The target was a bacterial DUF1330 domain-containing protein.

Target sequence: MAKAYIIGQVTVHNPEGYTKYSQHVPATLAQYGGKYLVRGGDCTQLEGTAQGNRRVVIEFASREAAQTWYNSPEYQAILPHRKANSEGHIALVDGFEG

Starting antibody Fv, with heavy (HC) and light (LC) chains each numbered sequentially: VH: QVQLVQSGAEVKKPGASVKVSCKASGYTFTGFAIHWVRQAPGQGLEWMGYIDPFEGITSYHQNFKDRVTMTRDTSISTAYMELSRLRSDDTAVYYCARTAVMTKGGYGMGIWGQGTTVTVSS VL: DIVMSQSPSSLSASVGDRVTITCKSSQSLSTEGSELYLLAWYQQKPGKSPKLLIYWASYRASGVPDRFSGSGSGTDFTLTISSLQPEDFATYYCQQDLDDATFGQGTKLEIK

Folding the sequences together gives this model.
């Protein structure tokens, strides 16, 4: 099975409120095998208009694992803190196996 | 093993400040928030605030917001809590704590330092 | 602030007894769209750091004996010890993690 990736492009409006979400995301990933590859690292915009000031990439062993995590009670319990304190785009993308 | 080790006991006079350290080991320090919780003699647990050590972002309980500063030094995996303008009722054991990640998913403050006794007396 | 109220403040019981400690929050400890309640229970013995027993209202932390159970929903939560052991005499705290991390005032469980 190809790996799959959650890719986030988020603008954080209230950093204090956002940390009520972000501090717990690793715990919600544990039993689904999610692994952060990028977690808010410095971003240099090389082309185009920036979408968000925070980038995340989370790797999963499969698309199904990522979907199960996203829909999990664990993740859904903290998700409102992200939505209340930020805006942006979250996508699930299949990995390339070249 | 994951471990939080705090600095030693302090005796202070009213009006002074105290800075307690909390050294983390056995995990990636910047990946988890550090909470500070105190307990006055014979009293319950009182949450003071936390710091997200990755970005240094803090959240303080309203009762401490004007006197507490939480910081960290990521190069030595250490969090700090400084409480200023000490009063006798600040006499307490001060704990740092980190979220434990459960294998079935989930979290709670499962990892605690040993506590630091701060005594404020004239 | 979400206020956490525990009852009773103290309780005397004998080894083998079943005990129940309650915790009430000033507002629901779940988020919209979730059935999880962000409520934890801790045990603390004199001179020791707190120990996590229960998280998300009803999940036992690793290594916690199965005589400890948590239940409840909304604003009303219960910690039950089904058969007290000598090592269970301690103070118990509930704590919410929906907004910040405030604790109840504690319940001291003493040997009768």

All structures and binding effects here are model predictions, and experiments might show something different.

Round 1 paired HC Y107L with LC S34L. The tyrosine had rested against target H24 and A27, and the serine against target A77. Together the swaps were expected to hurt badly. The variant could not be placed reliably on the target, so its contacts offered no explanation. Losing the broad aromatic ring may have mattered, but neither swap was tested alone.

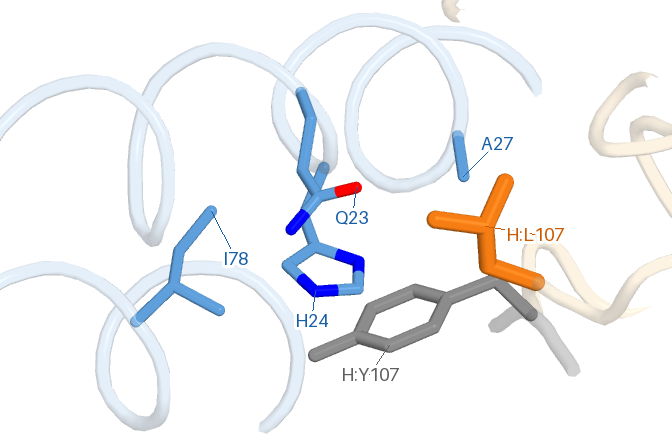
HC Y107L near target Q23, H24, A27 and I78, with the old side chain gray, the new one orange and target residues blue. These views use one predicted model apiece and draw its polar contacts as dashes; the text goes by what most predictions agree on, which may be fewer bonds.

Round 2 tried HC A33F in CDR-H1, where alanine touched target Q23. This swap was expected to help, and the variant became the parent. Phenylalanine kept that contact and reached target T19, while LC L36 gained contact with target E74. The ring probably filled space that a methyl group had left empty.

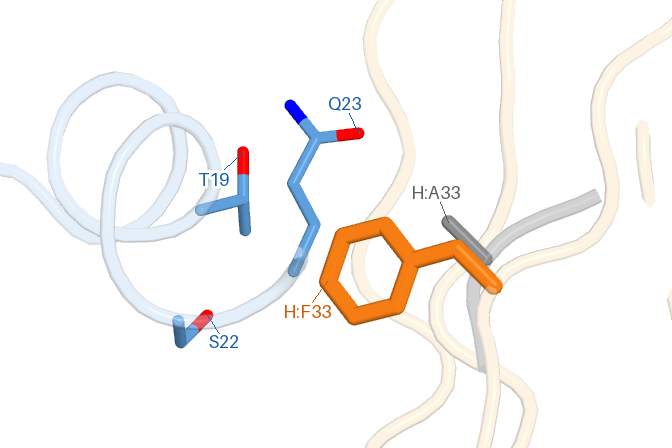
HC A33F beside target T19, S22 and Q23.

In round 3, HC I57Y replaced a CDR-H2 isoleucine lying against target P15 and T19. It was predicted to hurt and was dropped. Tyrosine touched the same pair, but HC S59 stopped packing against target E16, LC L98 lost its backbone hydrogen bond to target H81, and LC D100 lost a salt bridge to target K20. The bulkier ring may have shifted the antibody's seating.

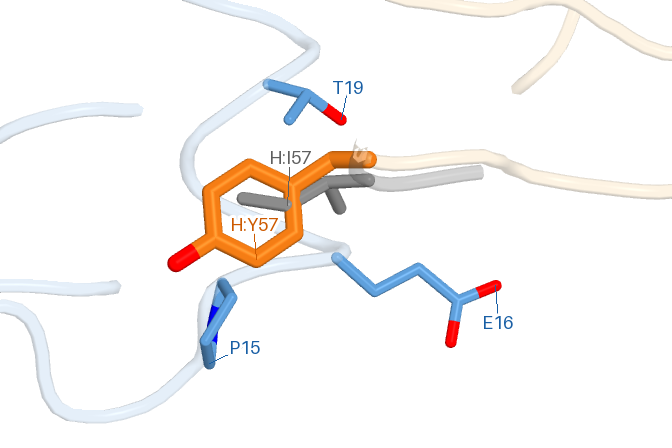
HC I57Y with target P15, E16 and T19.

Round 4 combined HC F33P/G106L. The phenylalanine had covered target T19 and Q23, while the CDR-H3 glycine only grazed target A27. The pair was expected to hurt severely, and no dependable bound structure emerged. Proline removes both the ring and a backbone NH, and leucine restricts a loop more than glycine does, so either could have been responsible.

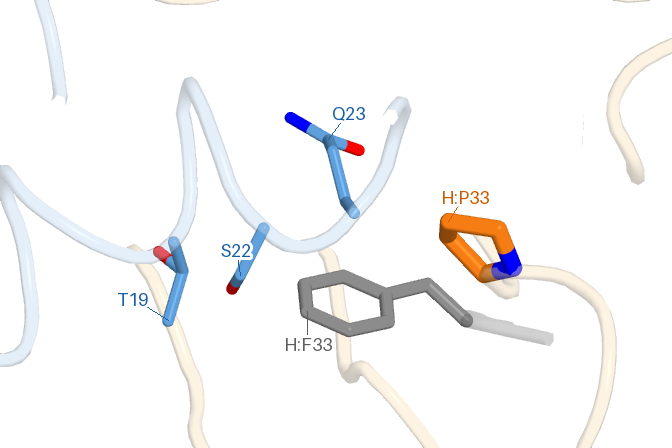
HC F33P near target T19, S22 and Q23.

Round 5 made HC I57L/S59G. The isoleucine had contacted target P15 and T19, and the serine had both packed against and hydrogen-bonded to target E16. The prediction was that these swaps would hurt. Leucine kept the isoleucine's partners, but glycine made no lasting contact. Elsewhere, HC F54 reached target G40 and LC T31 reached target H81, while HC Y50 lost target Q23 and LC L98 lost its bond to target H81. Removing the serine hydroxyl from the target's carboxylate was a plausible cause.

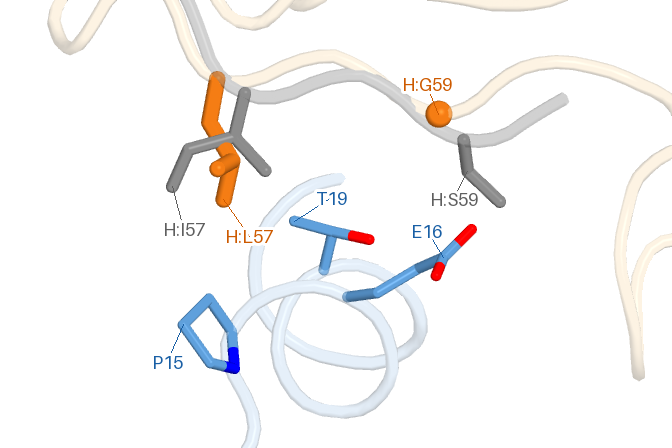
HC I57L/S59G beside target P15, E16 and T19.

In round 6, LC D99L replaced a CDR-L3 aspartate that formed a salt bridge with target K20. Little change in binding was expected, and the parent stayed. Leucine found no stable partner. The bridge may have been worth little, as often happens when water competes for both charges.

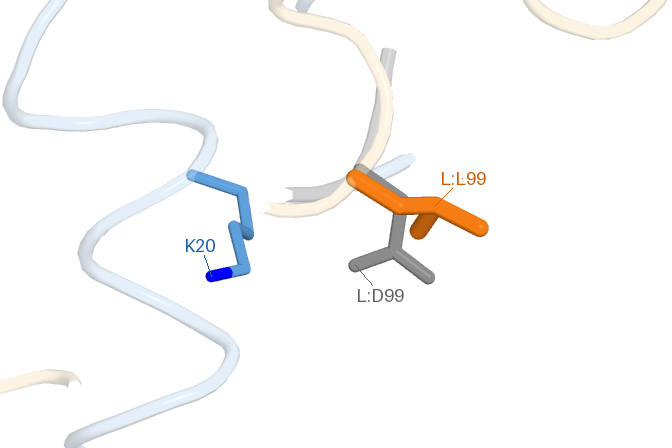
LC D99L with target K20.

Round 7 tested LC L98E, at a residue whose backbone hydrogen-bonded to target H81. The swap was expected neither to help nor to hurt, and was not kept. Glutamate preserved that bond and added another through its side chain, while LC D97 gained packing against target H24. The cost of stripping water from a carboxylate may have offset these gains.

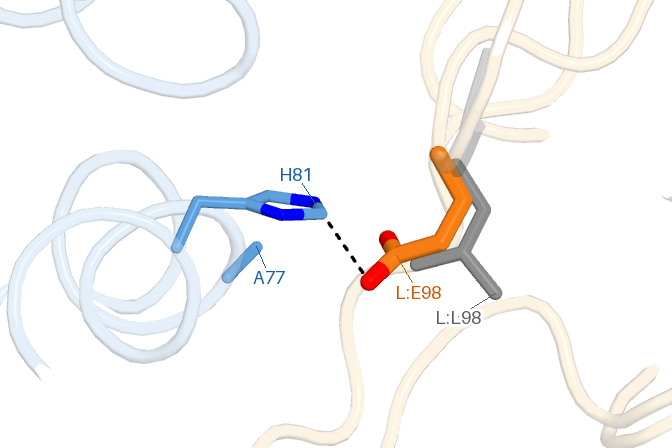
LC L98E near target A77 and H81.

Round 8 introduced HC T103H in CDR-H3, where threonine brushed target Q31. Predicted binding stayed about level, leaving the parent in place. Histidine made no persistent contact, suggesting that this position lay at the margin of the interface.

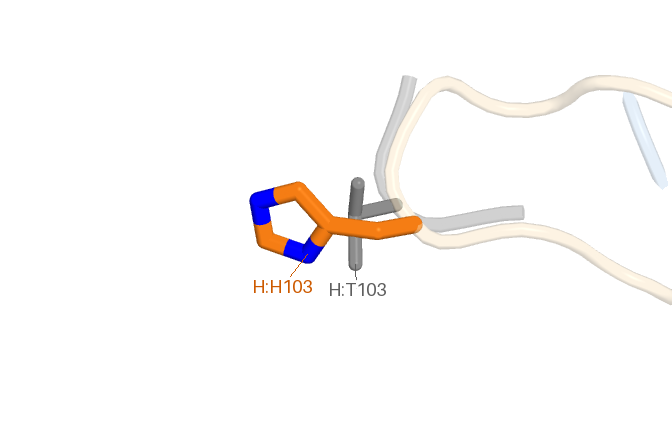
HC T103H, with no target residue close enough to draw.

Round 9 tried HC G31E, at a CDR-H1 glycine that only skimmed target P26 and R39. The change was expected to help and was carried forward. Glutamate packed against target P26, and its backbone hydrogen-bonded to target R39. No salt bridge appeared, so the benefit probably came from added packing and a better-placed backbone more than from charge pairing.

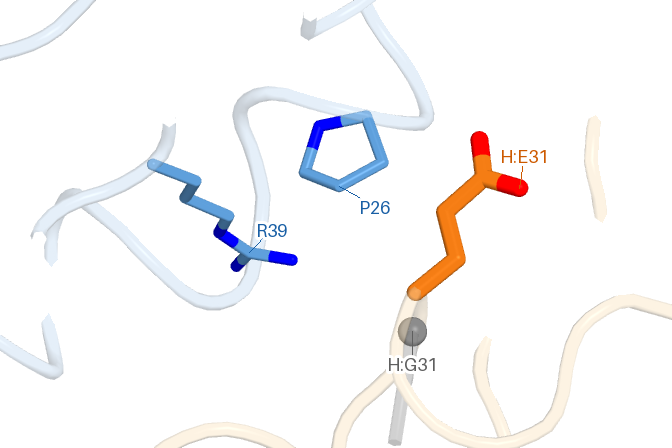
HC G31E beside target P26 and R39.

In round 10, HC G105L altered a CDR-H3 glycine in glancing contact with target A27, T28, Q31 and E74. This was expected to hurt greatly. Despite its size, leucine held no steady contact with the target. The loop probably needed glycine's small size or backbone freedom to approach this surface.

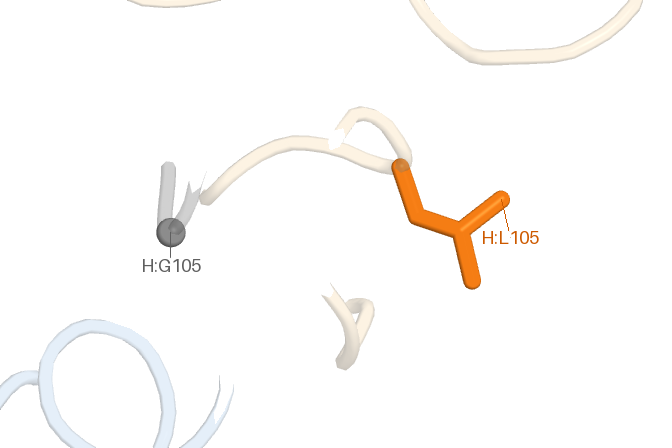
HC G105L, with the old binder overlaid on the new pose and no target residue near enough to draw.

Round 11 tested HC I57L alone, again replacing the isoleucine against target P15 and T19. It was predicted to make little difference, and isoleucine stayed. Leucine preserved both contacts, as suits a similarly sized aliphatic group. That pointed to HC S59G as the likelier problem in round 5, although the parent had since changed.

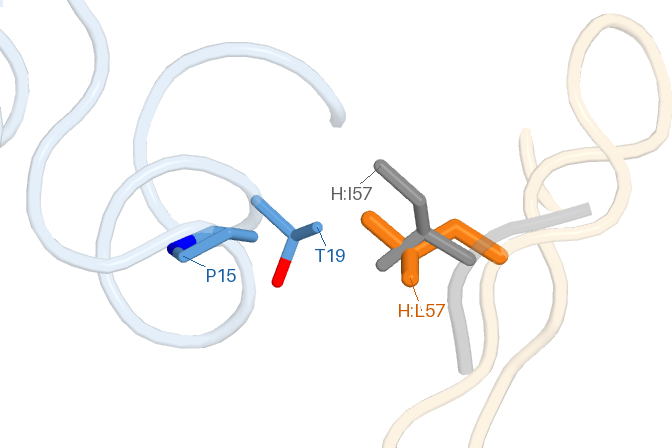
HC I57L with target P15 and T19.

Round 12 made LC L38F/Y59R, in CDR-L1 and CDR-L2, where neither old residue had a lasting target contact. The combination was expected to help, and both swaps entered the parent. Phenylalanine settled against target A77 and I78, and arginine formed a salt bridge with target E74, although LC L98 lost its backbone bond to target H81. A ring suits that nonpolar patch and a positive charge suits the glutamate, but their contributions could not be separated.

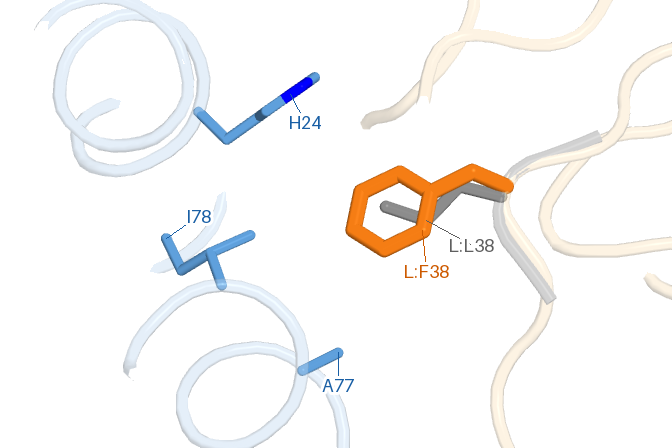
LC L38F near target H24, A77 and I78.

In round 13, HC F32Y added a hydroxyl to a CDR-H1 ring resting on target P26. The expected effect was neutral, so phenylalanine remained. Tyrosine made the same contact, suggesting that the ring did the packing and the hydroxyl added little.

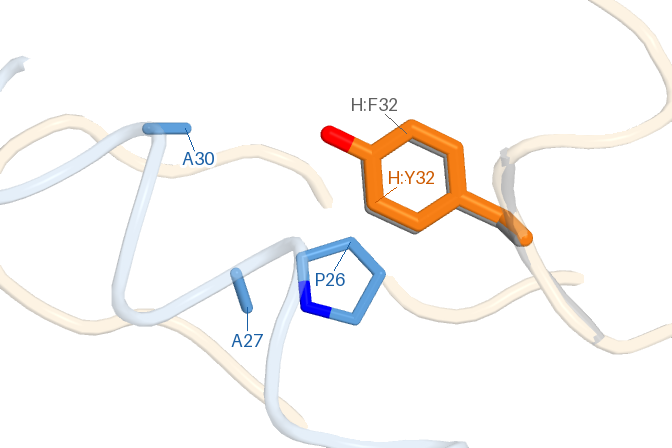
HC F32Y beside target P26, A27 and A30.

Round 14 combined HC Y50G/F54M in CDR-H2. The tyrosine had hydrogen-bonded to target T19 and lain against T19 and Q23, while the phenylalanine leaned on target R39. Binding was predicted to hold roughly steady, and the pair was not adopted. Methionine still touched target R39, but glycine had no stable partner. HC F33 also lost target S22, and LC D99 lost its bridge to target K20. New backbone hydrogen bonds, from HC Y60 to target E16 and from LC L98 to target H81, may have compensated.

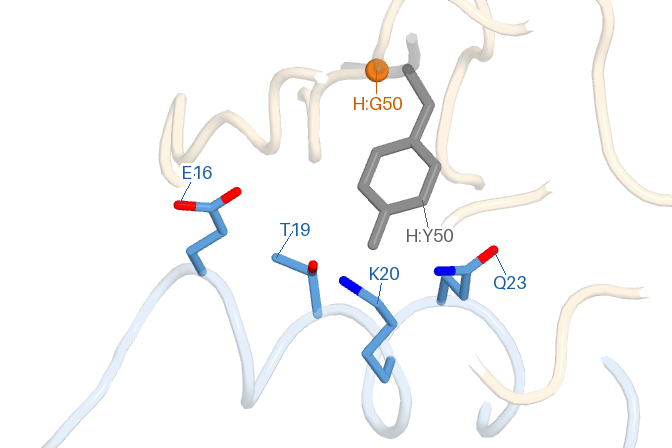
HC Y50G with target E16, T19, K20 and Q23.

Round 15 tried HC K104T, at a CDR-H3 lysine that scarcely reached target Q31 and E74. Neither help nor harm was expected, and the parent stood. Threonine made no sustained contact, so the lysine's charge had probably contributed little despite the nearby glutamate.

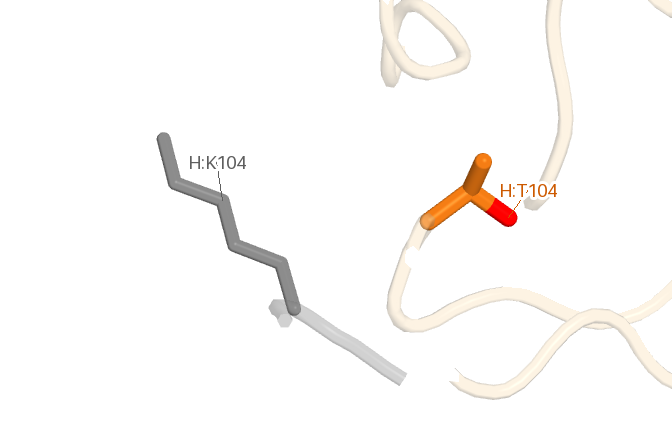
HC K104T, with the old binder superimposed on the new pose and no target residue within drawing range.

Round 16 made HC G105R, replacing a glycine whose backbone, in this parent, hydrogen-bonded to target Q31. The swap was expected to hurt severely. Arginine lost that bond and found no steady partner. HC V101 and Y107 gained contact with target A27, and HC Y107 bonded to target Q31, but both HC Y107 and LC D97 lost their hold on target H24. As with leucine, a large side chain here probably forced the loop into a poorer fit.

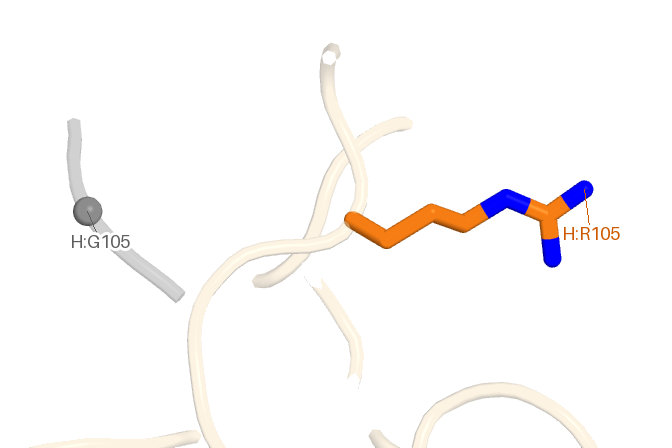
HC G105R, with the old binder laid over the new pose and no target residue close enough to show.

The best design was the parent established in round 12, carrying HC G31E/A33F and LC L38F/Y59R. It was predicted to bind far better than the start, with a confidently modelled interface.

Its sequence: VH: QVQLVQSGAEVKKPGASVKVSCKASGYTFTEFFIHWVRQAPGQGLEWMGYIDPFEGITSYHQNFKDRVTMTRDTSISTAYMELSRLRSDDTAVYYCARTAVMTKGGYGMGIWGQGTTVTVSS VL: DIVMSQSPSSLSASVGDRVTITCKSSQSLSTEGSELYFLAWYQQKPGKSPKLLIYWASRRASGVPDRFSGSGSGTDFTLTISSLQPEDFATYYCQQDLDDATFGQGTKLEIK

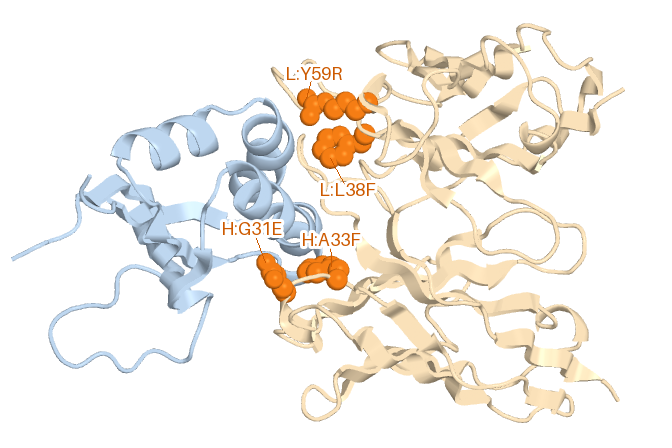
The whole final complex, with the target pale blue, the binder pale orange and side chains that differ from the start as orange spheres.

Against this target, the predictions favored aromatic rings where there appeared to be room: HC F33 against target T19, S22 and Q23, and phenylalanine or tyrosine at HC 32 against target P26. They also favored HC E31 beside target P26 and R39 and, as a pair, LC F38 on target A77 and I78 with LC R59 opposite target E74.

The preferred designs kept glycine at HC 105 near target Q31, a medium aliphatic side chain at HC 57 and, on less direct evidence, HC S59 for target E16 and HC Y107 for target H24. Polar links from HC H35, HC E55 and LC D97 to target Q23, R54 and H24, respectively, were also present, though those positions were never varied.

The predictions argued against large side chains at HC 105, tyrosine at HC 57, and the combinations HC F33P/G106L and HC Y107L with LC S34L. The swaps tried at HC 103, HC 104, LC 98 and LC 99 mattered little, even when a polar contact was gained or lost. Overall, the predictions favored filling gaps along the target's helices while leaving CDR-H3 room to lie close.